# Interface edits in a minibinder against a Streptomyces HPt domain-containing protein

The binder covers a largely helical surface of an HPt domain-containing protein from Streptomyces. On this surface, a hydrophobic patch of tryptophan, leucine, proline and alanine is flanked by charged and polar side chains.

Target sequence: MHDPTPYAIHLADSIAIQLGQLSELLAQASPQQAAQILGQVLDLDDGILGRITGLMSTGSRFAKTHSERGILPPAVWLAVGRAANELDAVGRDLDEHVGTLRALAEAPVSTRSASPAPVASALVVRRRR

Starting design, a 63-residue minibinder: KKYYFFFFTEEDIEDLKRLYKKYFGENADDLFEKLENIDDPDEQVKRFNELARKLEEKEKKLQ

Folding the sequences together gives this model.
Amino acid sequence: MHDPTPYAIHLADSIAIQLGQLSELLAQASPQQAAQILGQVLDLDDGILGRITGLMSTGSRFAKTHSERGILPPAVWLAVGRAANELDAVGRDLDEHVGTLRALAEAPVSTRSASPAPVASALVVRRRR
Amino acid sequence: KKYYFFFFTEEDIEDLKRLYKKYFGENADDLFEKLENIDDPDEQVKRFNELARKLEEKEKKLQ
Repeated sequence: MHDPTPYAIHLADSIAIQLGQLSELLAQASPQQAAQILGQVLDLDDGILGRITGLMSTGSRFAKTHSERGILPPAVWLAVGRAANELDAVGRDLDEHVGTLRALAEAPVSTRSASPAPVASALVVRRRR
Repeated sequence: KKYYFFFFTEEDIEDLKRLYKKYFGENADDLFEKLENIDDPDEQVKRFNELARKLEEKEKKLQ
């Protein structure tokens, strides 16, 4: 009788480590490479954000089933389900910009700018919805 | 057409109504109908979140 739980926990830990590594690669990437990486992250079907959304949806199903059995409080079901809704909305909003990222990812490298890299901008963009 | 709670099924909504009746002794049909009629998806989600937190707070008091 095999219990997959130790493997699943190890998998979750490995994914978290790899996300940190990806973040460091993104921070060091050229603009074209960073756009390629971010575009992949944001892909609605195959990207990391979409996969996390799906994971929360699966977790919500688990939490509901065990709330019905009295094992978990209903609040867990509600919170995880809401998280899936909120992540999906974020993903759809960001998807509007994937075309822009693709265009930058495909830009010719021979046009590299000699301009100084902007310091972390304090520019705040407020979205109208 | 009415806005959907995207990751909550119709069965989930019926279960929430039963939970509401269990915790408050009141029928929730009118409350959920009002939620469905909110045109702004962001406001609808906000109102749903408020309902969920109300249920959480009541659950604490019953324990």

In the starting complex, the binder's loop residues F7 and F8 lie against the target's helices, with F8 on W77 and G81. Binder helix 1 sets D12 and D15 against the target's K64, L16 against W77 and L19 against P74. Binder helix 3 runs along the target from E86 and R82 to L78 and P73.

All structures and effects here come from comparing computed models of the complex, and none is measured. Each mutant is made from and compared with the working design, the best design up to that point.

## 1. F7Y

The binder's loop residue F7 rests on the target's T53, S57, A84, N85 and D88. The predicted outcome of F7Y is a complex of about the same stability. Y7 touches the same residues, suggesting that this partly polar site accommodates a hydroxyl without benefiting from it. The edit is not kept.

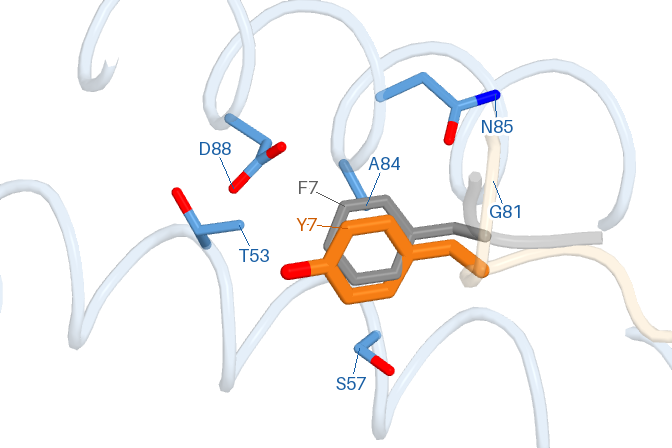
F7Y, with the old side chain in gray, the new one in orange and target residues T53, S57, G81, A84, N85 and D88 in blue. Throughout, dashed lines are the polar contacts of just the one model drawn; the text goes by what most predictions agree on, which may be fewer bonds.

## 2. L19F and N49W

L19 in binder helix 1 touches the target's P74, while N49 in helix 3 lies against R82 and hydrogen-bonds to E86. Introducing L19F and N49W is predicted to leave binding essentially intact. F19 adds contacts with the target's S67 and W77, W49 meets R82 and N85, and the binder's F6 backbone bonds to N85. The added packing may be offset by the lost bond to E86. Neither edit is retained.

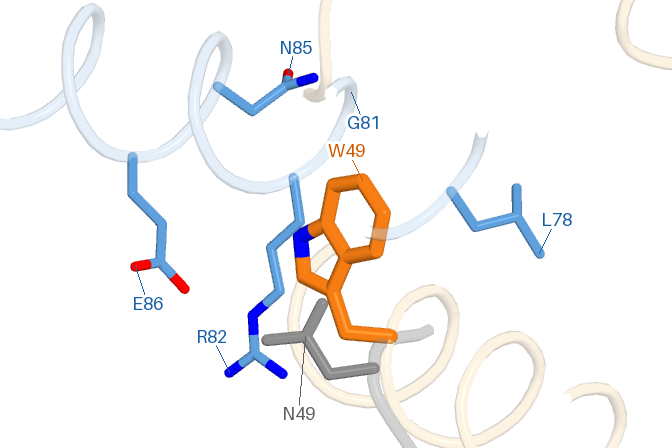
N49W beside target residues L78, G81, R82, N85 and E86.

## 3. L16Y and N49Q

L16 in binder helix 1 sits against the target's W77, and N49 contacts the target's R82 and E86. Grafting L16Y and N49Q onto the working design loosens its predicted grip. The mutant cannot be placed reliably on the target and is discarded. Tyrosine may crowd W77, or the longer glutamine may misplace its amide, but the two effects cannot be separated.

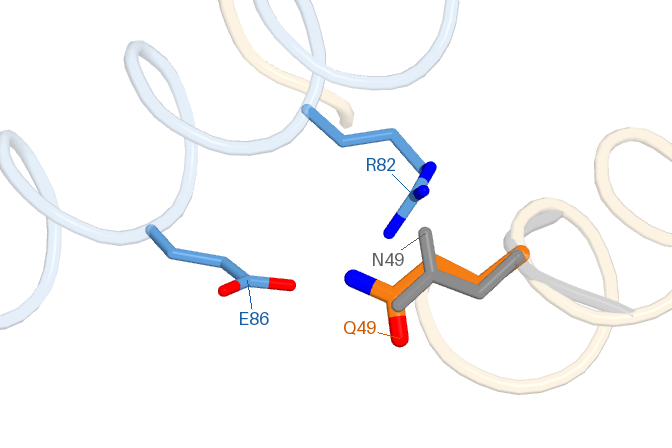
N49Q laid onto the earlier design's pose, near target residues R82 and E86.

## 4. E59K

E59, late in binder helix 3, lies against the target's P73 and P74. In the model, E59K destabilizes the complex. The binding geometry becomes uncertain, so no particular contact explains the loss, although charge reversal is a plausible cause. E59 stays.

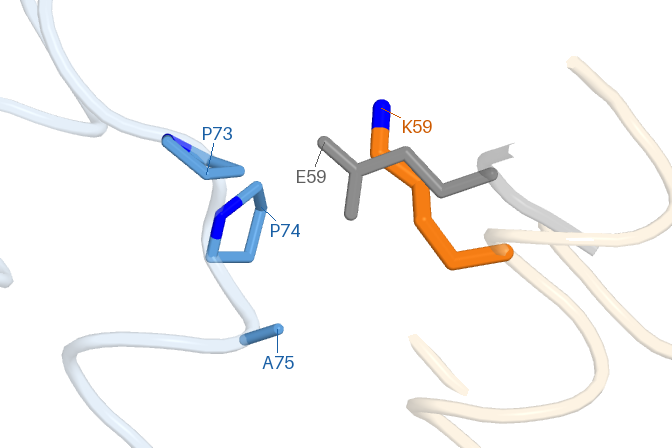
E59K with target residues P73, P74 and A75.

## 5. F48W

F48 in binder helix 3 has no consistent contact with the target. Introducing F48W is expected to leave binding much as it is. W48 also stays off the target, while the binder's F7 trades T53, S57 and A84 for W77 and G81. The larger ring may shift the loop indirectly, and the edit is not adopted.

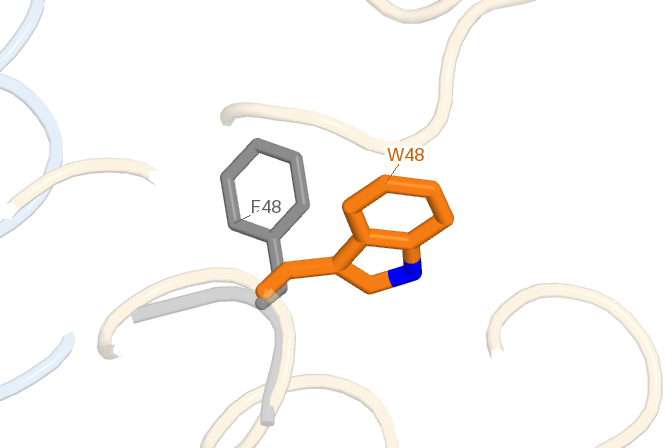
F48W, with the old binder laid onto the new pose and no target residue close enough to draw.

## 6. D42G

D42, also in binder helix 3, makes no persistent target contact in the working design. Grafting D42G onto it leaves the modelled grip about the same. Glycine gains no contact either, which suggests that this side chain contributes little here. D42 remains.

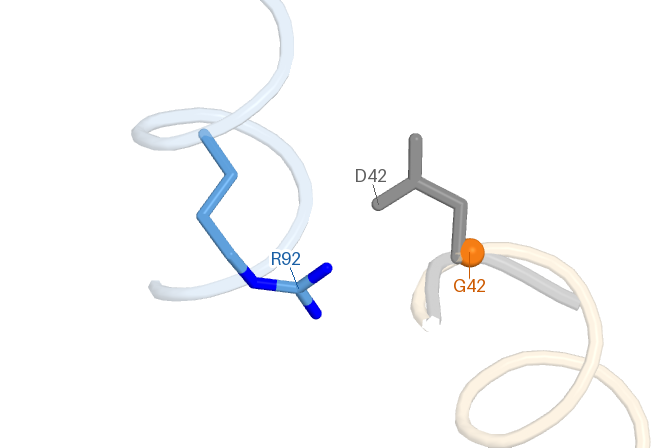
D42G near target residue R92, with the old binder laid onto the new pose.

## 7. E56W

E56 in binder helix 3 touches the target's A75. The computed outcome of E56W is a less stable complex. No dependable pose emerges, so the cause is uncertain: the indole may be too bulky for the space beside A75. The mutant is set aside.

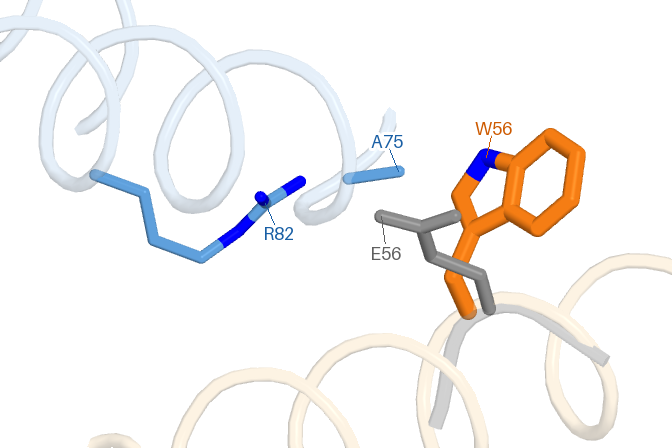
E56W laid onto the earlier design's pose, with target residues A75 and R82.

## 8. E59R

This edit places arginine where the binder's E59 meets the target's P73 and P74. Introducing E59R is predicted to lower binding. As with lysine, the model finds no convincing placement, suggesting that a long, positive side chain is unsuitable here. The working design stands.

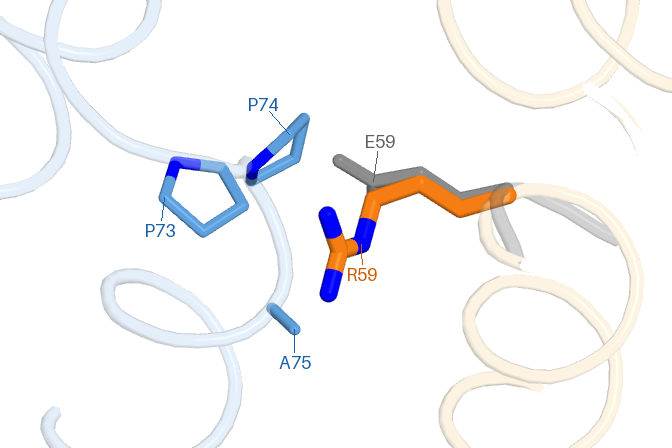
E59R laid onto the earlier design's pose, with target residues P73, P74 and A75.

## 9. E59A

E59A trims the same glutamate, beside the target's two prolines, to a methyl group. Grafting it onto the working design leaves the predicted grip about unchanged. A59 touches the target's A75 instead. The acid thus appears dispensable, and the losses with lysine and arginine more likely reflect what those residues add. The edit is not kept.

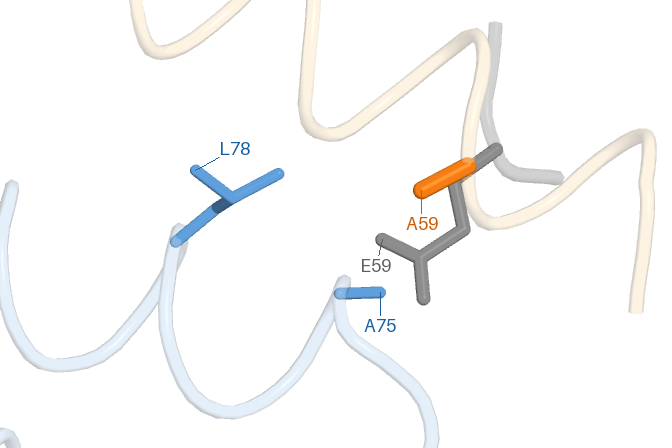
E59A near target residues A75 and L78, with the old binder laid onto the new pose.

## 10. F5Y and Y23A

The binder's loop residue F5 grazes the target's N85, and Y23 in helix 1 only just reaches P74. Together, F5Y and Y23A leave the modelled complex about as stable as before. Neither new side chain holds a target contact, consistent with both being peripheral. The starting sequence remains the working design.

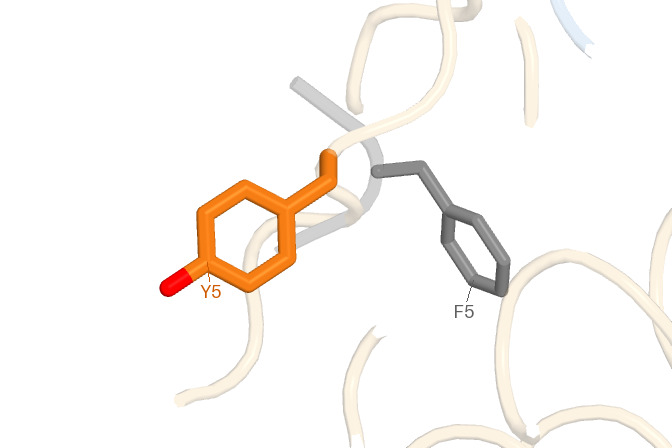
F5Y, with the old binder laid onto the new pose and no target residue near enough to show.

## 11. A52V and R53Y

In binder helix 3, A52 touches the target's R82, and R53 holds a positive charge close to that same arginine. Introducing A52V and R53Y is predicted to raise binding greatly. V52 reaches the target's L78 as well as R82, and Y53 lies against R82.

Valine's branched side chain plausibly fills space beside L78 that alanine leaves open, while tyrosine replaces a repelling charge with a ring on which arginine can rest. This mutant alone cannot apportion the gain. Both edits enter the working design.

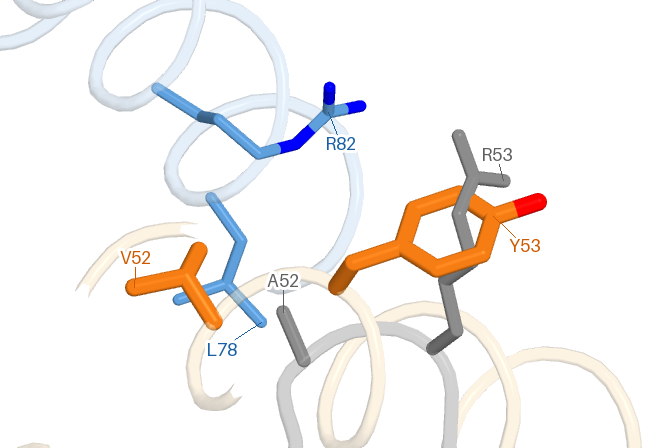
A52V and R53Y with target residues L78 and R82.

## 12. F6G

F6 in the binder's loop makes only glancing contact with the target's N85. Grafting F6G onto the working design improves its predicted grip. G6 is just as marginal a contact, but the neighbouring F5 backbone now hydrogen-bonds to N85, and the binder's E59 bonds to the backbone of the target's A75. Glycine's conformational freedom may let the loop settle against N85. The edit is carried forward.

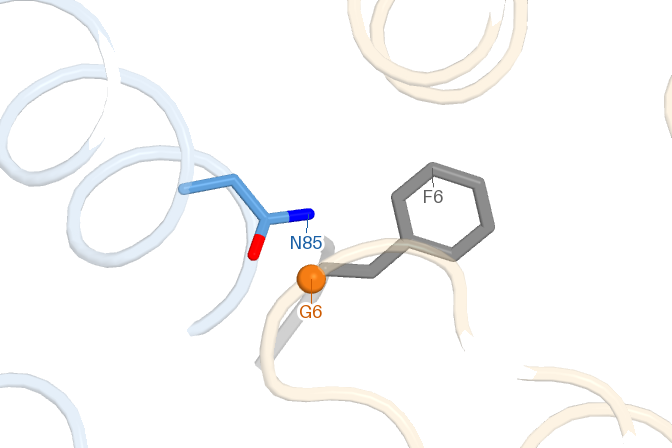
F6G beside target residue N85.

## 13. D12P and L19F

In binder helix 1, D12 forms salt bridges with the target's R61 and K64 and touches W77, while L19 now contacts P74, W77 and L78. The predicted outcome of D12P with L19F is a strongly destabilized complex. P12 retains W77 but forms neither salt bridge, F19 loses L78, and the bond from the binder's E59 to A75 disappears.

Proline removes the charge and can distort a helix, making it the likelier cause, particularly as L19F is tolerated in mutant 2. Neither edit is tested alone, however, and both are dropped.

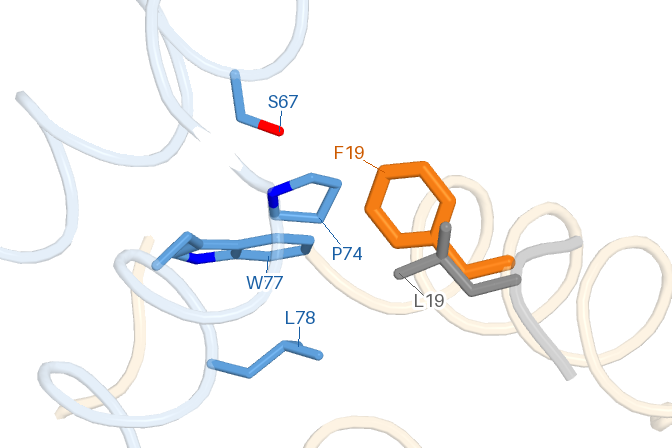
L19F with target residues S67, P74, W77 and L78.

## 14. Y53R

The binder's Y53 rests on the target's R82, and this edit restores the original arginine. Introducing Y53R is expected to leave binding roughly intact. R53 also lies against R82, although the like charges are close again. Because the reversion costs so little, A52V probably supplies most of the gain in mutant 11. The working design keeps Y53.

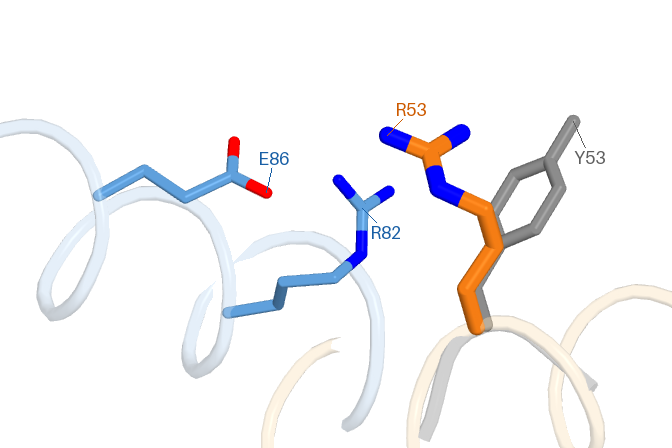
Y53R with target residues R82 and E86.

## 15. L16I

The binder's L16 contacts the target's W77, and isoleucine offers the same volume with a branch nearer the backbone. Grafting L16I onto the working design improves its computed grip. I16 touches both W77 and L78, while the binder's L19 gives up L78 and its N49 gains a hydrogen bond to the backbone of the target's R82. The altered shape appears to fit the hydrophobic patch more closely. The edit is retained.

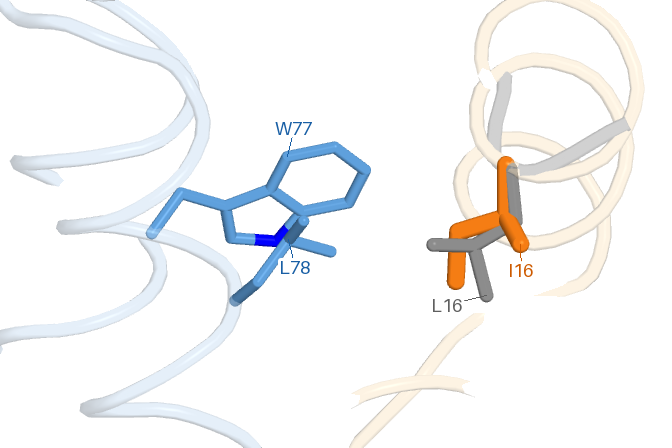
L16I with target residues W77 and L78.

## 16. F5T and L19Y

The binder's F5 bonds to the target's N85 through its backbone, and L19 touches P74. In the model, F5T with L19Y leaves the stability of the complex about unchanged. T5 preserves the backbone bond, which does not seem to need an aromatic side chain. Y19 adds contact with W77 and the binder's F8 reaches L78, but D15 loses W77 and E59 loses its bond to A75. These changes may cancel, and neither edit is kept.

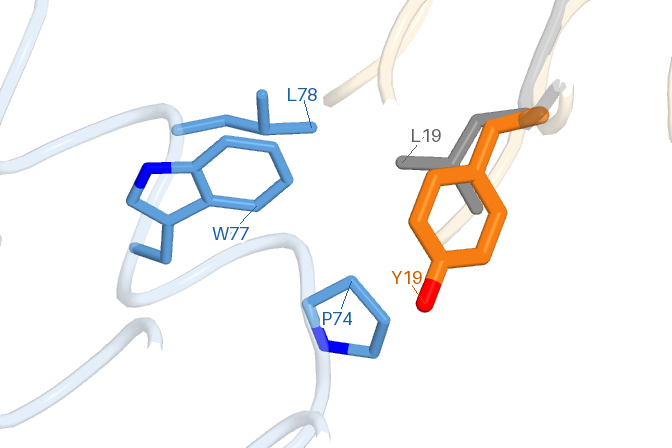
L19Y with target residues P74, W77 and L78.

## 17. E56I

The binder's E56 now lies on the target's L78 and A79, hydrogen-bonds to the A79 backbone and forms a salt bridge with R82. Introducing E56I is predicted to leave binding about level. I56 gives up the polar interactions and rests on A75, L78 and A79. Hydrophobic contact may compensate, with isoleucine fitting where the larger tryptophan of mutant 7 apparently does not, though the backgrounds differ. E56 stays.

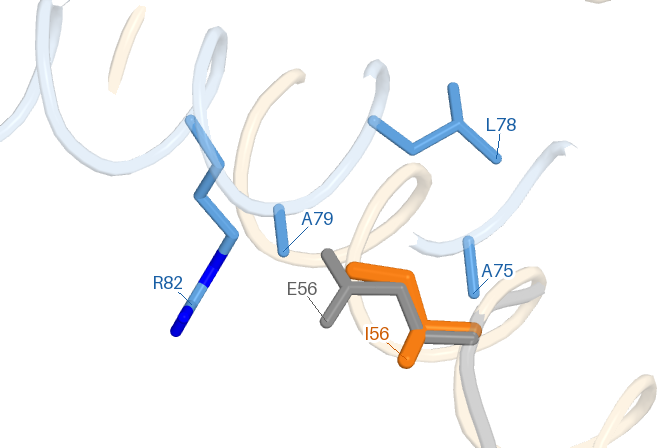
E56I with target residues A75, L78, A79 and R82.

## 18. D12W and N49Q

The binder's D12 pairs with the target's R61 and K64 and touches W77, while N49 lies against R82 and hydrogen-bonds to its backbone and to N85. Grafting D12W and N49Q onto the working design sharply loosens its predicted grip. W12 spreads across S60, R61, K64 and W77 but forms no salt bridge. Q49 preserves the hydrogen bonds, although the binder's F7 and V45 lose contact with N85.

As in mutant 13, the missing negative charge is the likeliest explanation. A contribution from N49Q, also present in the weakened model of mutant 3, cannot be excluded. Both edits are rejected.

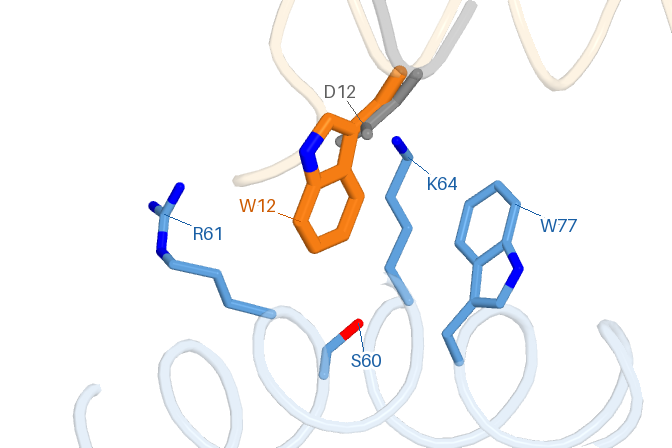
D12W with target residues S60, R61, K64 and W77.

## 19. F5M and E56I

The binder's F5 backbone bonds to the target's N85, and E56 engages L78, A79 and R82. The computed outcome of F5M with E56I is a less stable complex. M5 keeps the backbone bond, and I56 touches L78 and A79 without glutamate's polar interactions. The binder's V45 leaves N85, and its N49 loses side-chain bonds to R82 and N85 while gaining one from its own backbone to R82.

Since E56I alone is tolerated, the loss probably comes from methionine or from the combination, perhaps by disturbing contacts around N85. Removing phenylalanine seems insufficient as a cause, given the tolerated mutants with tyrosine and threonine there. Neither edit is kept.

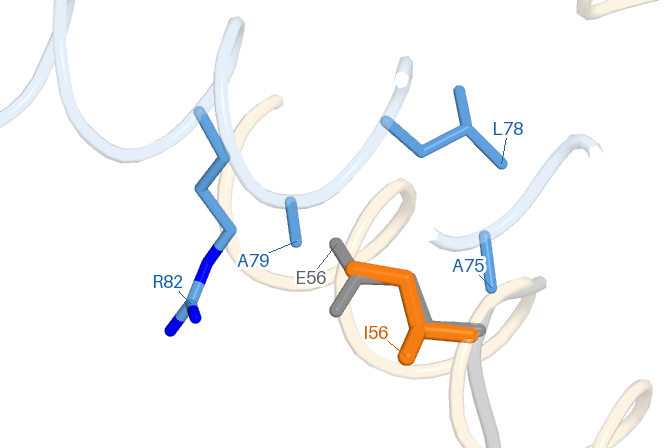
E56I beside target residues A75, L78, A79 and R82.

## The final design and what the target wants

The best design is mutant 15, which carries F6G, L16I, A52V and R53Y. It is predicted to bind far better than the starting design, and its interface is modelled with confidence.

Final sequence: KKYYFGFFTEEDIEDIKRLYKKYFGENADDLFEKLENIDDPDEQVKRFNELVYKLEEKEKKLQ

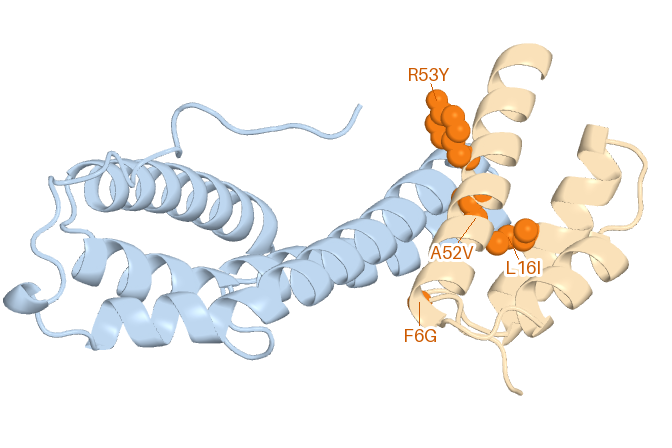
The whole final complex, with the target in pale blue, the binder in pale orange and the side chains that differ from the start as orange spheres.

The predictions favor compact, branched hydrophobic side chains on the target's W77 and L78. Isoleucine at binder position 16 and valine at 52 each add contact with L78, while F8 covers W77 and L19 covers P74. Mutants with aromatic rings at position 19 bring no advantage.

Around that patch, the models favor an acid at binder position 12 facing the target's R61 and K64, supported by D15. They also favor glycine at position 6, in a loop whose backbone bonds to the target's N85, and accept either phenylalanine or tyrosine at 7. The binder's N49 supplies further hydrogen bonds to R82 and N85. Other helix 3 positions are more permissive: 53 takes tyrosine or arginine, 56 glutamate or isoleucine, and 59 glutamate or alanine.

The predictions disfavor lysine or arginine at binder position 59, tryptophan at 56, and the pairs L16Y with N49Q and F5M with E56I. The largest predicted losses come from the two double mutants that replace D12, so its salt bridges appear more worth preserving than any extra packing gained in their place.